The target is a response regulatory domain-containing protein from Burkholderiales.

Target sequence: MAASSSSSHPDQERPAVPSGVVRAPLNPDTAAAGGLQPLRVLVAEDDRVQQVLLSAHLEACGCLVDIAEDGEEALQAWREHRHRLVITDCRMPRMDGYAFARALRAEPGGTAVRLVGTSADTDDAPLALAAGMERLLQKPVSPGELAALCEAVRRG

Starting binder: MSERERIRREKAAAQEQAPRIIYPGLKEIRADYRRRLQEAIDAGDEAARAKYQHKLKGVDAAFEQLFRWIAEPKRSQ

Modelled complex:
Amino acid sequence: MAASSSSSHPDQERPAVPSGVVRAPLNPDTAAAGGLQPLRVLVAEDDRVQQVLLSAHLEACGCLVDIAEDGEEALQAWREHRHRLVITDCRMPRMDGYAFARALRAEPGGTAVRLVGTSADTDDAPLALAAGMERLLQKPVSPGELAALCEAVRRG
Amino acid sequence: MSERERIRREKAAAQEQAPRIIYPGLKEIRADYRRRLQEAIDAGDEAARAKYQHKLKGVDAAFEQLFRWIAEPKRSQ
Repeated sequence: MAASSSSSHPDQERPAVPSGVVRAPLNPDTAAAGGLQPLRVLVAEDDRVQQVLLSAHLEACGCLVDIAEDGEEALQAWREHRHRLVITDCRMPRMDGYAFARALRAEPGGTAVRLVGTSADTDDAPLALAAGMERLLQKPVSPGELAALCEAVRRG
Repeated sequence: MSERERIRREKAAAQEQAPRIIYPGLKEIRADYRRRLQEAIDAGDEAARAKYQHKLKGVDAAFEQLFRWIAEPKRSQ
């Protein structure tokens, strides 16, 4: 690190609050919506690349994003926050997206959730629908698809 | 949402997010996955090797998608 730090010791251990980031999106663009409440989206995805892509694009749409890395984690997060939009990978370790979808739909209030699956290769959209997903998107999911999904959820 | 509005949002998101967040994040993930792949090879762990080879293909696909979106927004009029 260059020695051009300000007046204090060059303490390289000062992370910019990487995990405890207070994400108050004081973004005026998202606050201009009539509903004022940012849409909170649950993303069940164990692949870090997909987590980065989905989070970045959803945050650009004004969403708050919670990440879960398997279906059990996802179900627990949903119980806590009652997300109205859930995007889940079909293949995840321990509890996959199909099992997660079935469990979510069995929960009180779970039938009202907009639940969308994602898949990287040849998949069975009928299996996704039978598990309770309303549709299946092919990875990588484009920013336009995510924006359209968020807009549809916000309108009801 | 109108098709025109959707296109505008997609274009703005790609231009705003890609260079600041997505690209550095993908580079860090690729480096980590390459390291984990090498560790799996050194340990003879076939399941981990297959896992990280697959994940690296996903990183390559994500870079390719990102470059397409960045390279095209100005000319798709």

The structures and binding effects that follow, however plausible, were computed and never measured.

## Position 32

Our first substitution was Asp32Asn, and its predicted binding fell far below the baseline, the best design so far. Asp32, on the binder's first helix, had formed a salt bridge with the target's Arg48. Asparagine keeps the shape but drops the charge, and the variant had no reliable placement, suggesting that this charge pair anchored the complex.

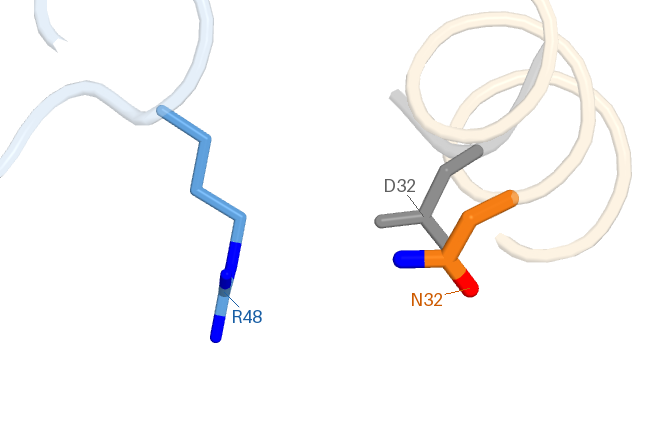
Asp32Asn beside the target's Arg48, with the old side chain gray, the new one orange and target residues blue. These views use one predicted model apiece and draw its polar contacts as dashes; the description keeps to bonds found in a majority of the models.

## Position 33

Tyr33Gln rendered the binder less potent in the prediction. Tyr33 had hydrogen-bonded to the backbone of the target's Arg48; with glutamine, no convincing complex emerged. Glutamine can donate hydrogen bonds too, so the ring's reach and rigidity probably mattered.

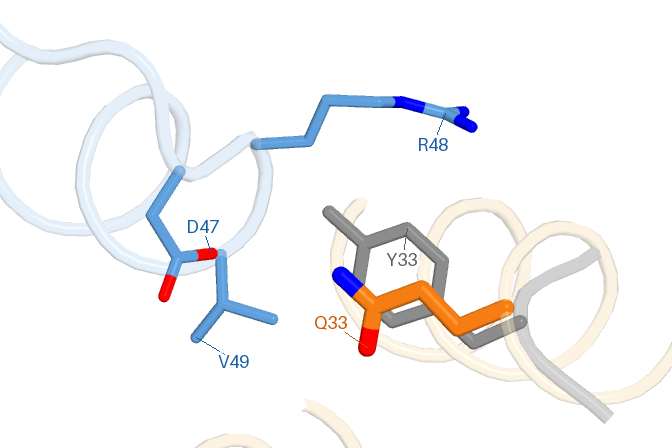
Tyr33Gln laid onto the earlier pose, near the target's Asp47, Arg48 and Val49.

## Position 29

The Ile29Leu variant seemed, as modeled, to bind far less strongly than the baseline. Ile29, on the first helix, had rested against the target's Arg48 and Val49. Leucine is similarly hydrophobic but branches farther from the backbone, and it left the binder's placement uncertain. The spot apparently cared about shape.

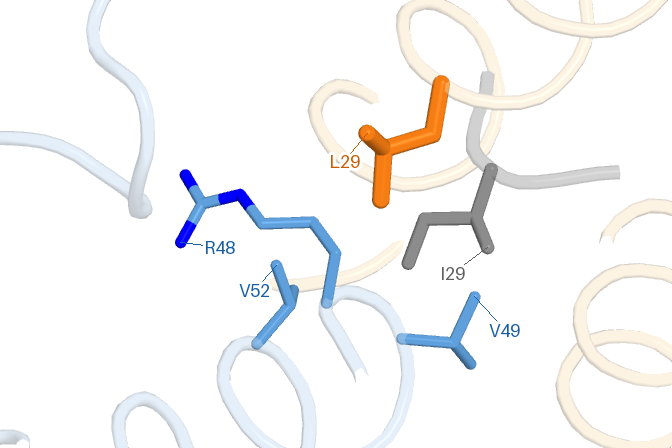
Ile29Leu with the target's Arg48, Val49 and Val52.

## Position 55

Next we had Lys55Pro, which appeared to impair predicted binding severely. Lys55, on the second helix, had only grazed the target's Asp46 and Asp47, yet the variant found no dependable pose. Proline may have disrupted the helix, and losing a positive charge near those acids may have added to the cost.

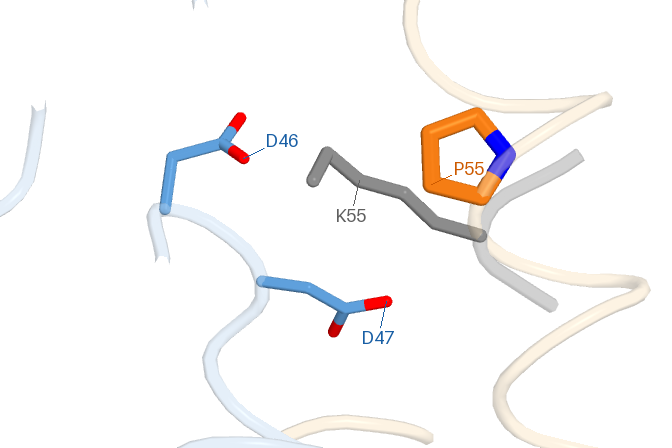
Lys55Pro laid onto the earlier pose, near the target's Asp46 and Asp47.

## Position 9

For Arg9Lys, the computed standing was about level with the baseline. Neither side chain, early in the first helix, touched the target consistently, although the binder shifted. Exchanging one positive residue for another outside the interface presumably changed little. We kept the starting design.

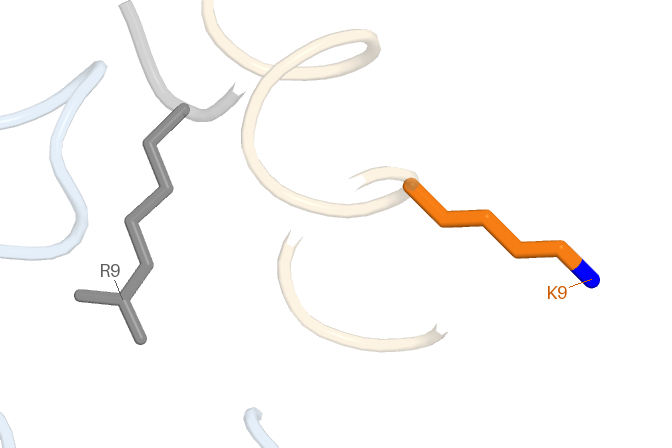
Arg9Lys with the old binder laid onto the new pose and no target residue close enough to draw.

## Position 26

Leu26Glu made the binder less potent, by prediction. Leu26, on the first helix, had lain against the target's Val49, and the glutamate variant could not be placed with confidence. Burying a carboxylate against valine means shedding water without gaining a polar partner, a likely reason for the loss.

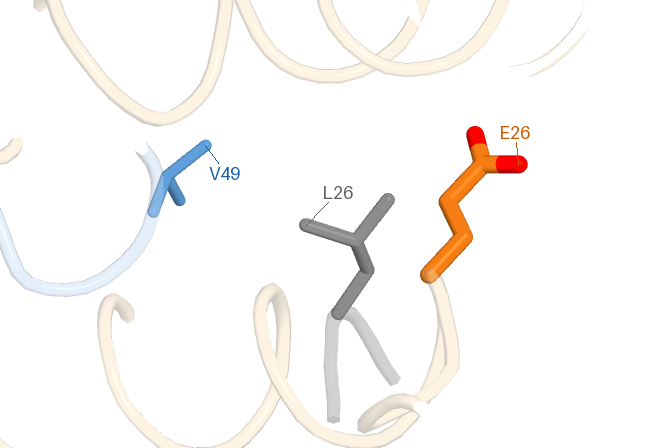
Leu26Glu laid onto the earlier pose, beside the target's Val49.

## Position 29 again

The Ile29Val variant was expected to bind about as strongly as the baseline. In a shifted pose, the shorter valine still met the target's Arg48 but no longer Val49. Valine, like isoleucine and unlike leucine, branches right beside the backbone, so that shape may have counted more than size. Ile29 stayed.

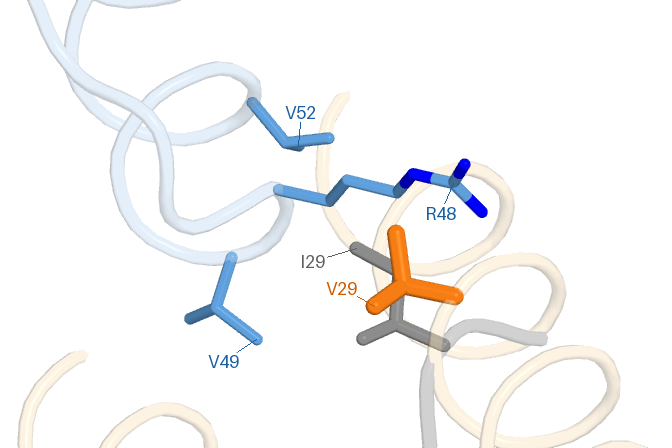
Ile29Val with the target's Arg48, Val49 and Val52.

## Position 17

Modeling Gln17Arg appeared to leave binding essentially unaffected. Gln17, on the first helix, had leaned on the target's Ala60, whereas arginine merely brushed it as the binder moved. That contact seemed to contribute little, and the baseline stood.

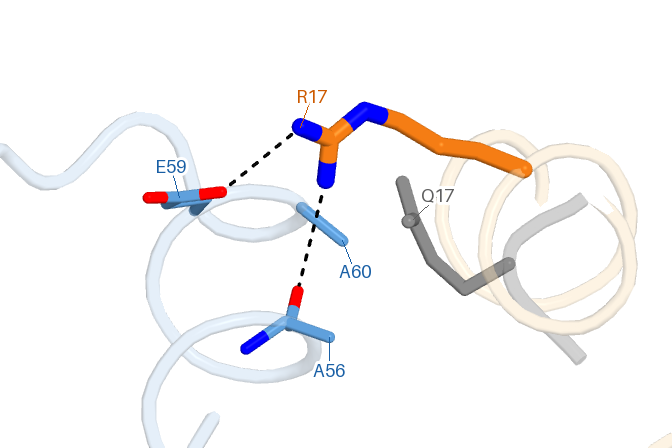
Gln17Arg near the target's Ala56, Glu59 and Ala60.

## Position 19

With Pro19Phe, predicted binding stood far above the baseline. Neither residue made a steady target contact in this comparison, but the pose changed and the binder's Ile22 gained packing against the target's His57. Proline lacks the backbone hydrogen that a helix uses, so replacing it may have let the first helix seat better. This variant became the baseline.

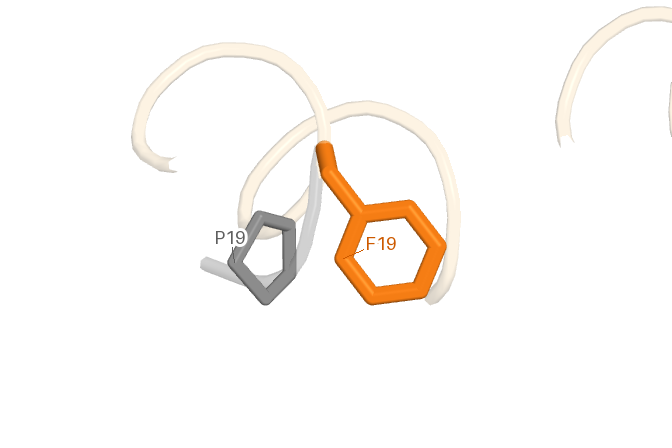
Pro19Phe with the old binder laid onto the new pose and no target residue close enough to draw.

## Position 10

Glu10Ile rendered the binder less potent in the model. Both residues, on the first helix, lacked lasting target contacts, and the pose shifted. The contacts did not explain the loss, though isoleucine is generally less suited than glutamate to an exposed helical surface.

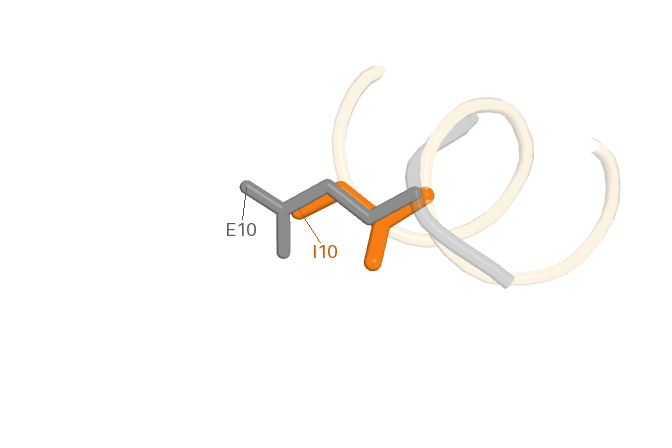
Glu10Ile with the old binder laid onto the new pose and no target residue close enough to draw.

## Position 67

The Phe67Tyr variant seemed to bind less strongly than the baseline, again by prediction. Neither ring, on the second helix, engaged the target steadily. But the binder moved, and its Ile22 lost the target's His57. The added hydroxyl may have acted indirectly, by disturbing the binder's own packing.

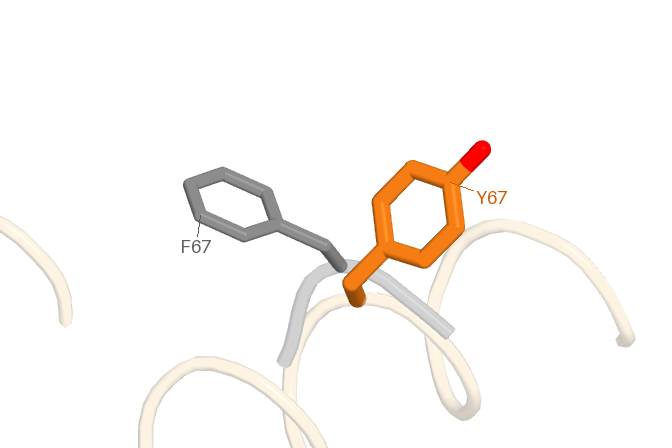
Phe67Tyr with the old binder laid onto the new pose and no target residue close enough to draw.

## Position 62

Then came Ala62Tyr, which appeared to impair modeled binding sharply. Ala62, on the second helix, had just skimmed the target's Val49 and Leu53. Tyrosine packed against both and against Gln50, and hydrogen-bonded to the target's Asp47 and Gln50.

So why the loss? The pose shifted, and the binder's Trp69 left the target's His57 while gaining Pro140 and Ser142. The bulky ring perhaps wedged the binder out of a better fit, at a cost its new contacts could not repay.

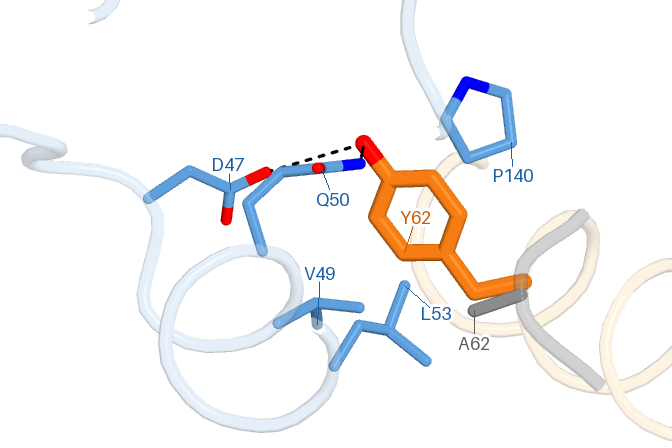
Ala62Tyr among the target's Asp47, Val49, Gln50, Leu53 and Pro140.

## Position 25

For Gly25Ala, the computed standing was above the baseline. Glycine had made no steady target contact, while alanine's methyl group reached the target's Val52. The binder's Ala62 also settled against the target's Leu53, and its Gln65 hydrogen-bonded to the backbone of the target's Val141. Alanine plausibly both filled a small hydrophobic gap and steadied the first helix. We carried it forward with Phe19.

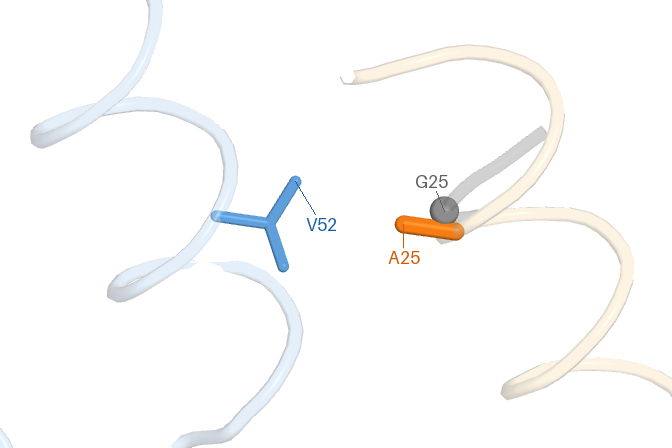
Gly25Ala beside the target's Val52.

## Position 73

Pro73His rendered the binder more potent in the prediction. Neither residue, late in the second helix, held a target contact, but the pose readjusted. The binder's Gln15 now hydrogen-bonded to the target's His57 and packed against Pro143, while its Trp69 gained the target's Pro140.

In exchange, the binder's Ile21 and Ala62 stopped packing on the target's Ala56 and Leu53, respectively, and Gln65 lost its backbone hydrogen bond. Removing proline's constraint may have allowed a better overall seating. His73 joined the baseline.

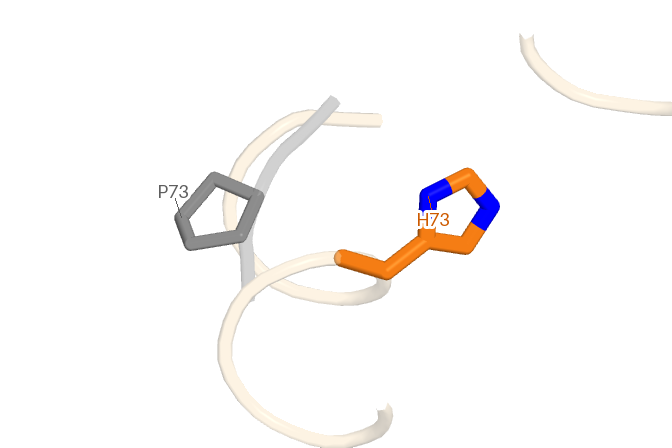
Pro73His with the old binder laid onto the new pose and no target residue close enough to draw.

## Position 69

The Trp69Tyr variant was predicted to bind far less strongly than the baseline. Tryptophan, on the second helix, had spanned the target's His57 and its Pro140, Val141, Ser142 and Pro143. Tyrosine retained only His57 and Pro143.

As the binder shifted, its Gln15 lost those same partners, and its Ile21 replaced Ala18 against the target's Ala56. The smaller ring seemed unable to bridge the target's helix and loop.

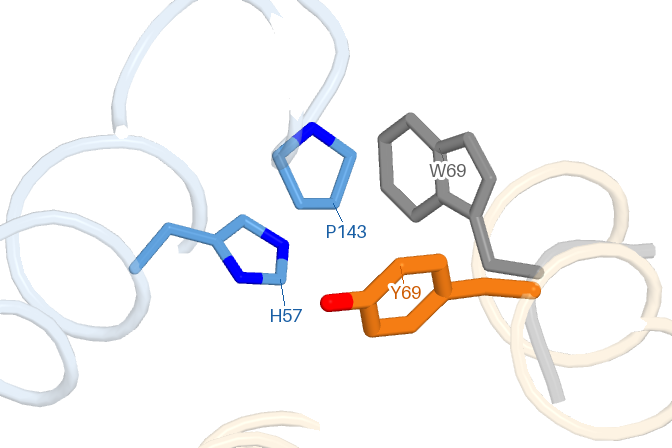
Trp69Tyr with the old binder laid onto the new pose, beside the target's His57 and Pro143.

## Position 65

Modeling Gln65Glu appeared to weaken binding greatly. Gln65, on the second helix, had rested on the target's Pro140, which glutamate scarcely reached. In the altered pose, the binder's Trp69 lost Pro140 too, and its Gln15 left the target's His57 and Pro143. With size almost unchanged, a negative charge beside this nonpolar ring was a likely cause.

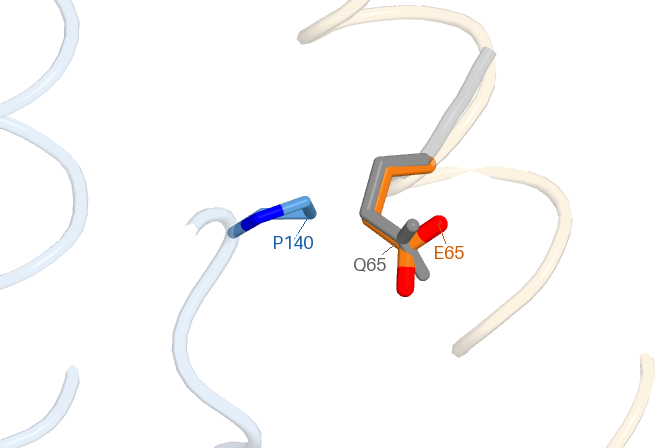
Gln65Glu beside the target's Pro140.

## Position 18

With Ala18Val, predicted binding stood far below the baseline. Valine, like alanine at this first-helix position, touched the target's Ala56, and the binder's Ile21 now did too. But the binder moved: its Ala14 lost the target's Ala60, and its Gln15 lost His57 and Pro143. The extra bulk probably prevented a close approach between the helices.

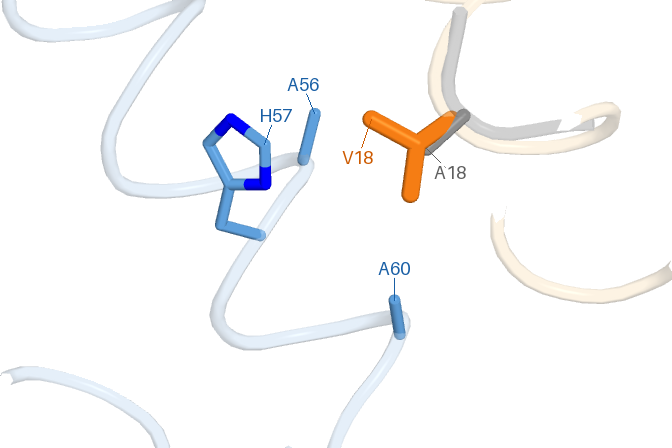
Ala18Val with the old binder laid onto the new pose, near the target's Ala56, His57 and Ala60.

## Position 18 again

Ala18Tyr made the binder far less potent, as computed. Unlike alanine, tyrosine kept no steady target contact. In the shifted pose, the binder's Gln17 packed on the target's Ala56 and hydrogen-bonded to its backbone, while the binder's Ala14 and Gln15 lost the same contacts as with valine. Both variants suggested that there was little room here.

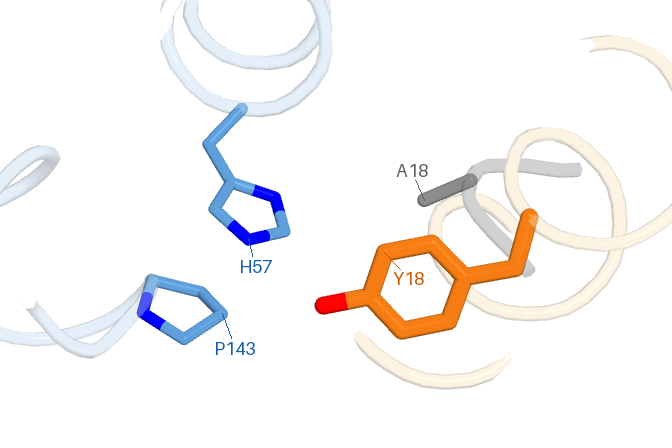
Ala18Tyr with the old binder laid onto the new pose, near the target's His57 and Pro143.

## Position 21

The Ile21Thr variant seemed, in the model, to bind about as strongly as the baseline. Ile21, on the first helix, had only glanced off the target's Ala56, and threonine made no lasting contact. Apparently little was at stake, and we kept isoleucine.

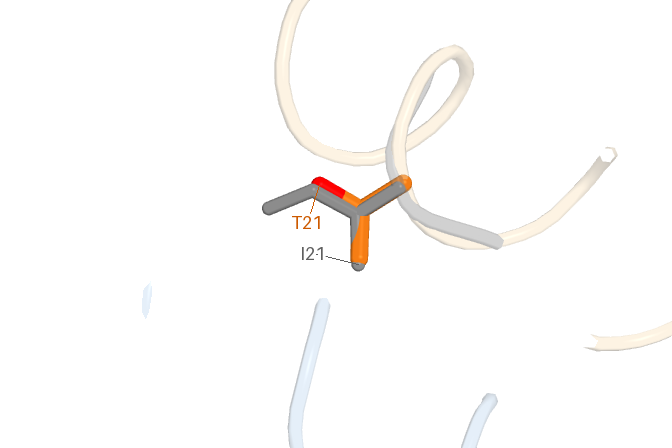
Ile21Thr with the old binder laid onto the new pose and no target residue close enough to draw.

## The design and its target

The best design was Pro19Phe/Gly25Ala/Pro73His, with a confidently modeled interface and far better predicted binding than the start.

Final binder: MSERERIRREKAAAQEQAFRIIYPALKEIRADYRRRLQEAIDAGDEAARAKYQHKLKGVDAAFEQLFRWIAEHKRSQ

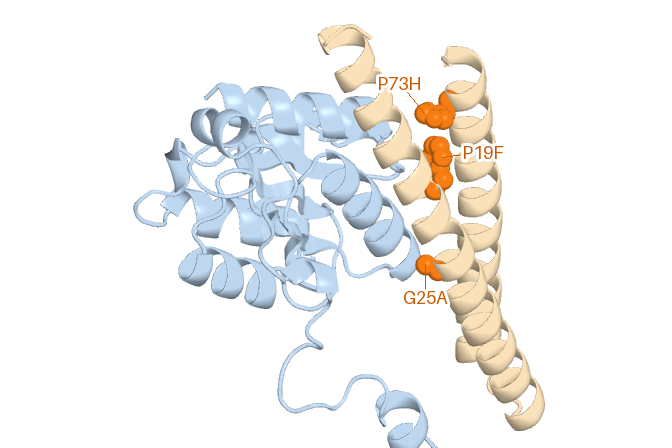
The final complex, with the target pale blue, the binder pale orange and the side chains that differ from the start as orange spheres.

So what did this target want? Around its Arg48 and Val49, the predictions favored a negative charge at binder position 32, tyrosine at 33, isoleucine or valine at 29 and a hydrophobic residue at 26. Farther along that target helix, they favored small side chains, with the binder's Ala25 on Val52 and Ala18 on Ala56. Ala14, Phe19 and Ile22, all on the binder, completed the packing along this helix in the final model.

Between the target's His57 and its Pro140 to Pro143 stretch, the predictions favored a broad tryptophan at binder position 69 and neutral glutamine at 65, with the binder's Gln15 hydrogen-bonded to His57. They also favored replacing the binder's helical prolines at 19 and 73, and tolerated the changes tried at 9, 17 and 21.

They argued against extra bulk at binder positions 18 and 62, negative charge at 26 and 65, leucine at 29 and proline at 55, and even against isoleucine at 10 and tyrosine at 67, away from the interface. Throughout, the fit of the whole binder seemed to matter more than the contacts any one side chain could add.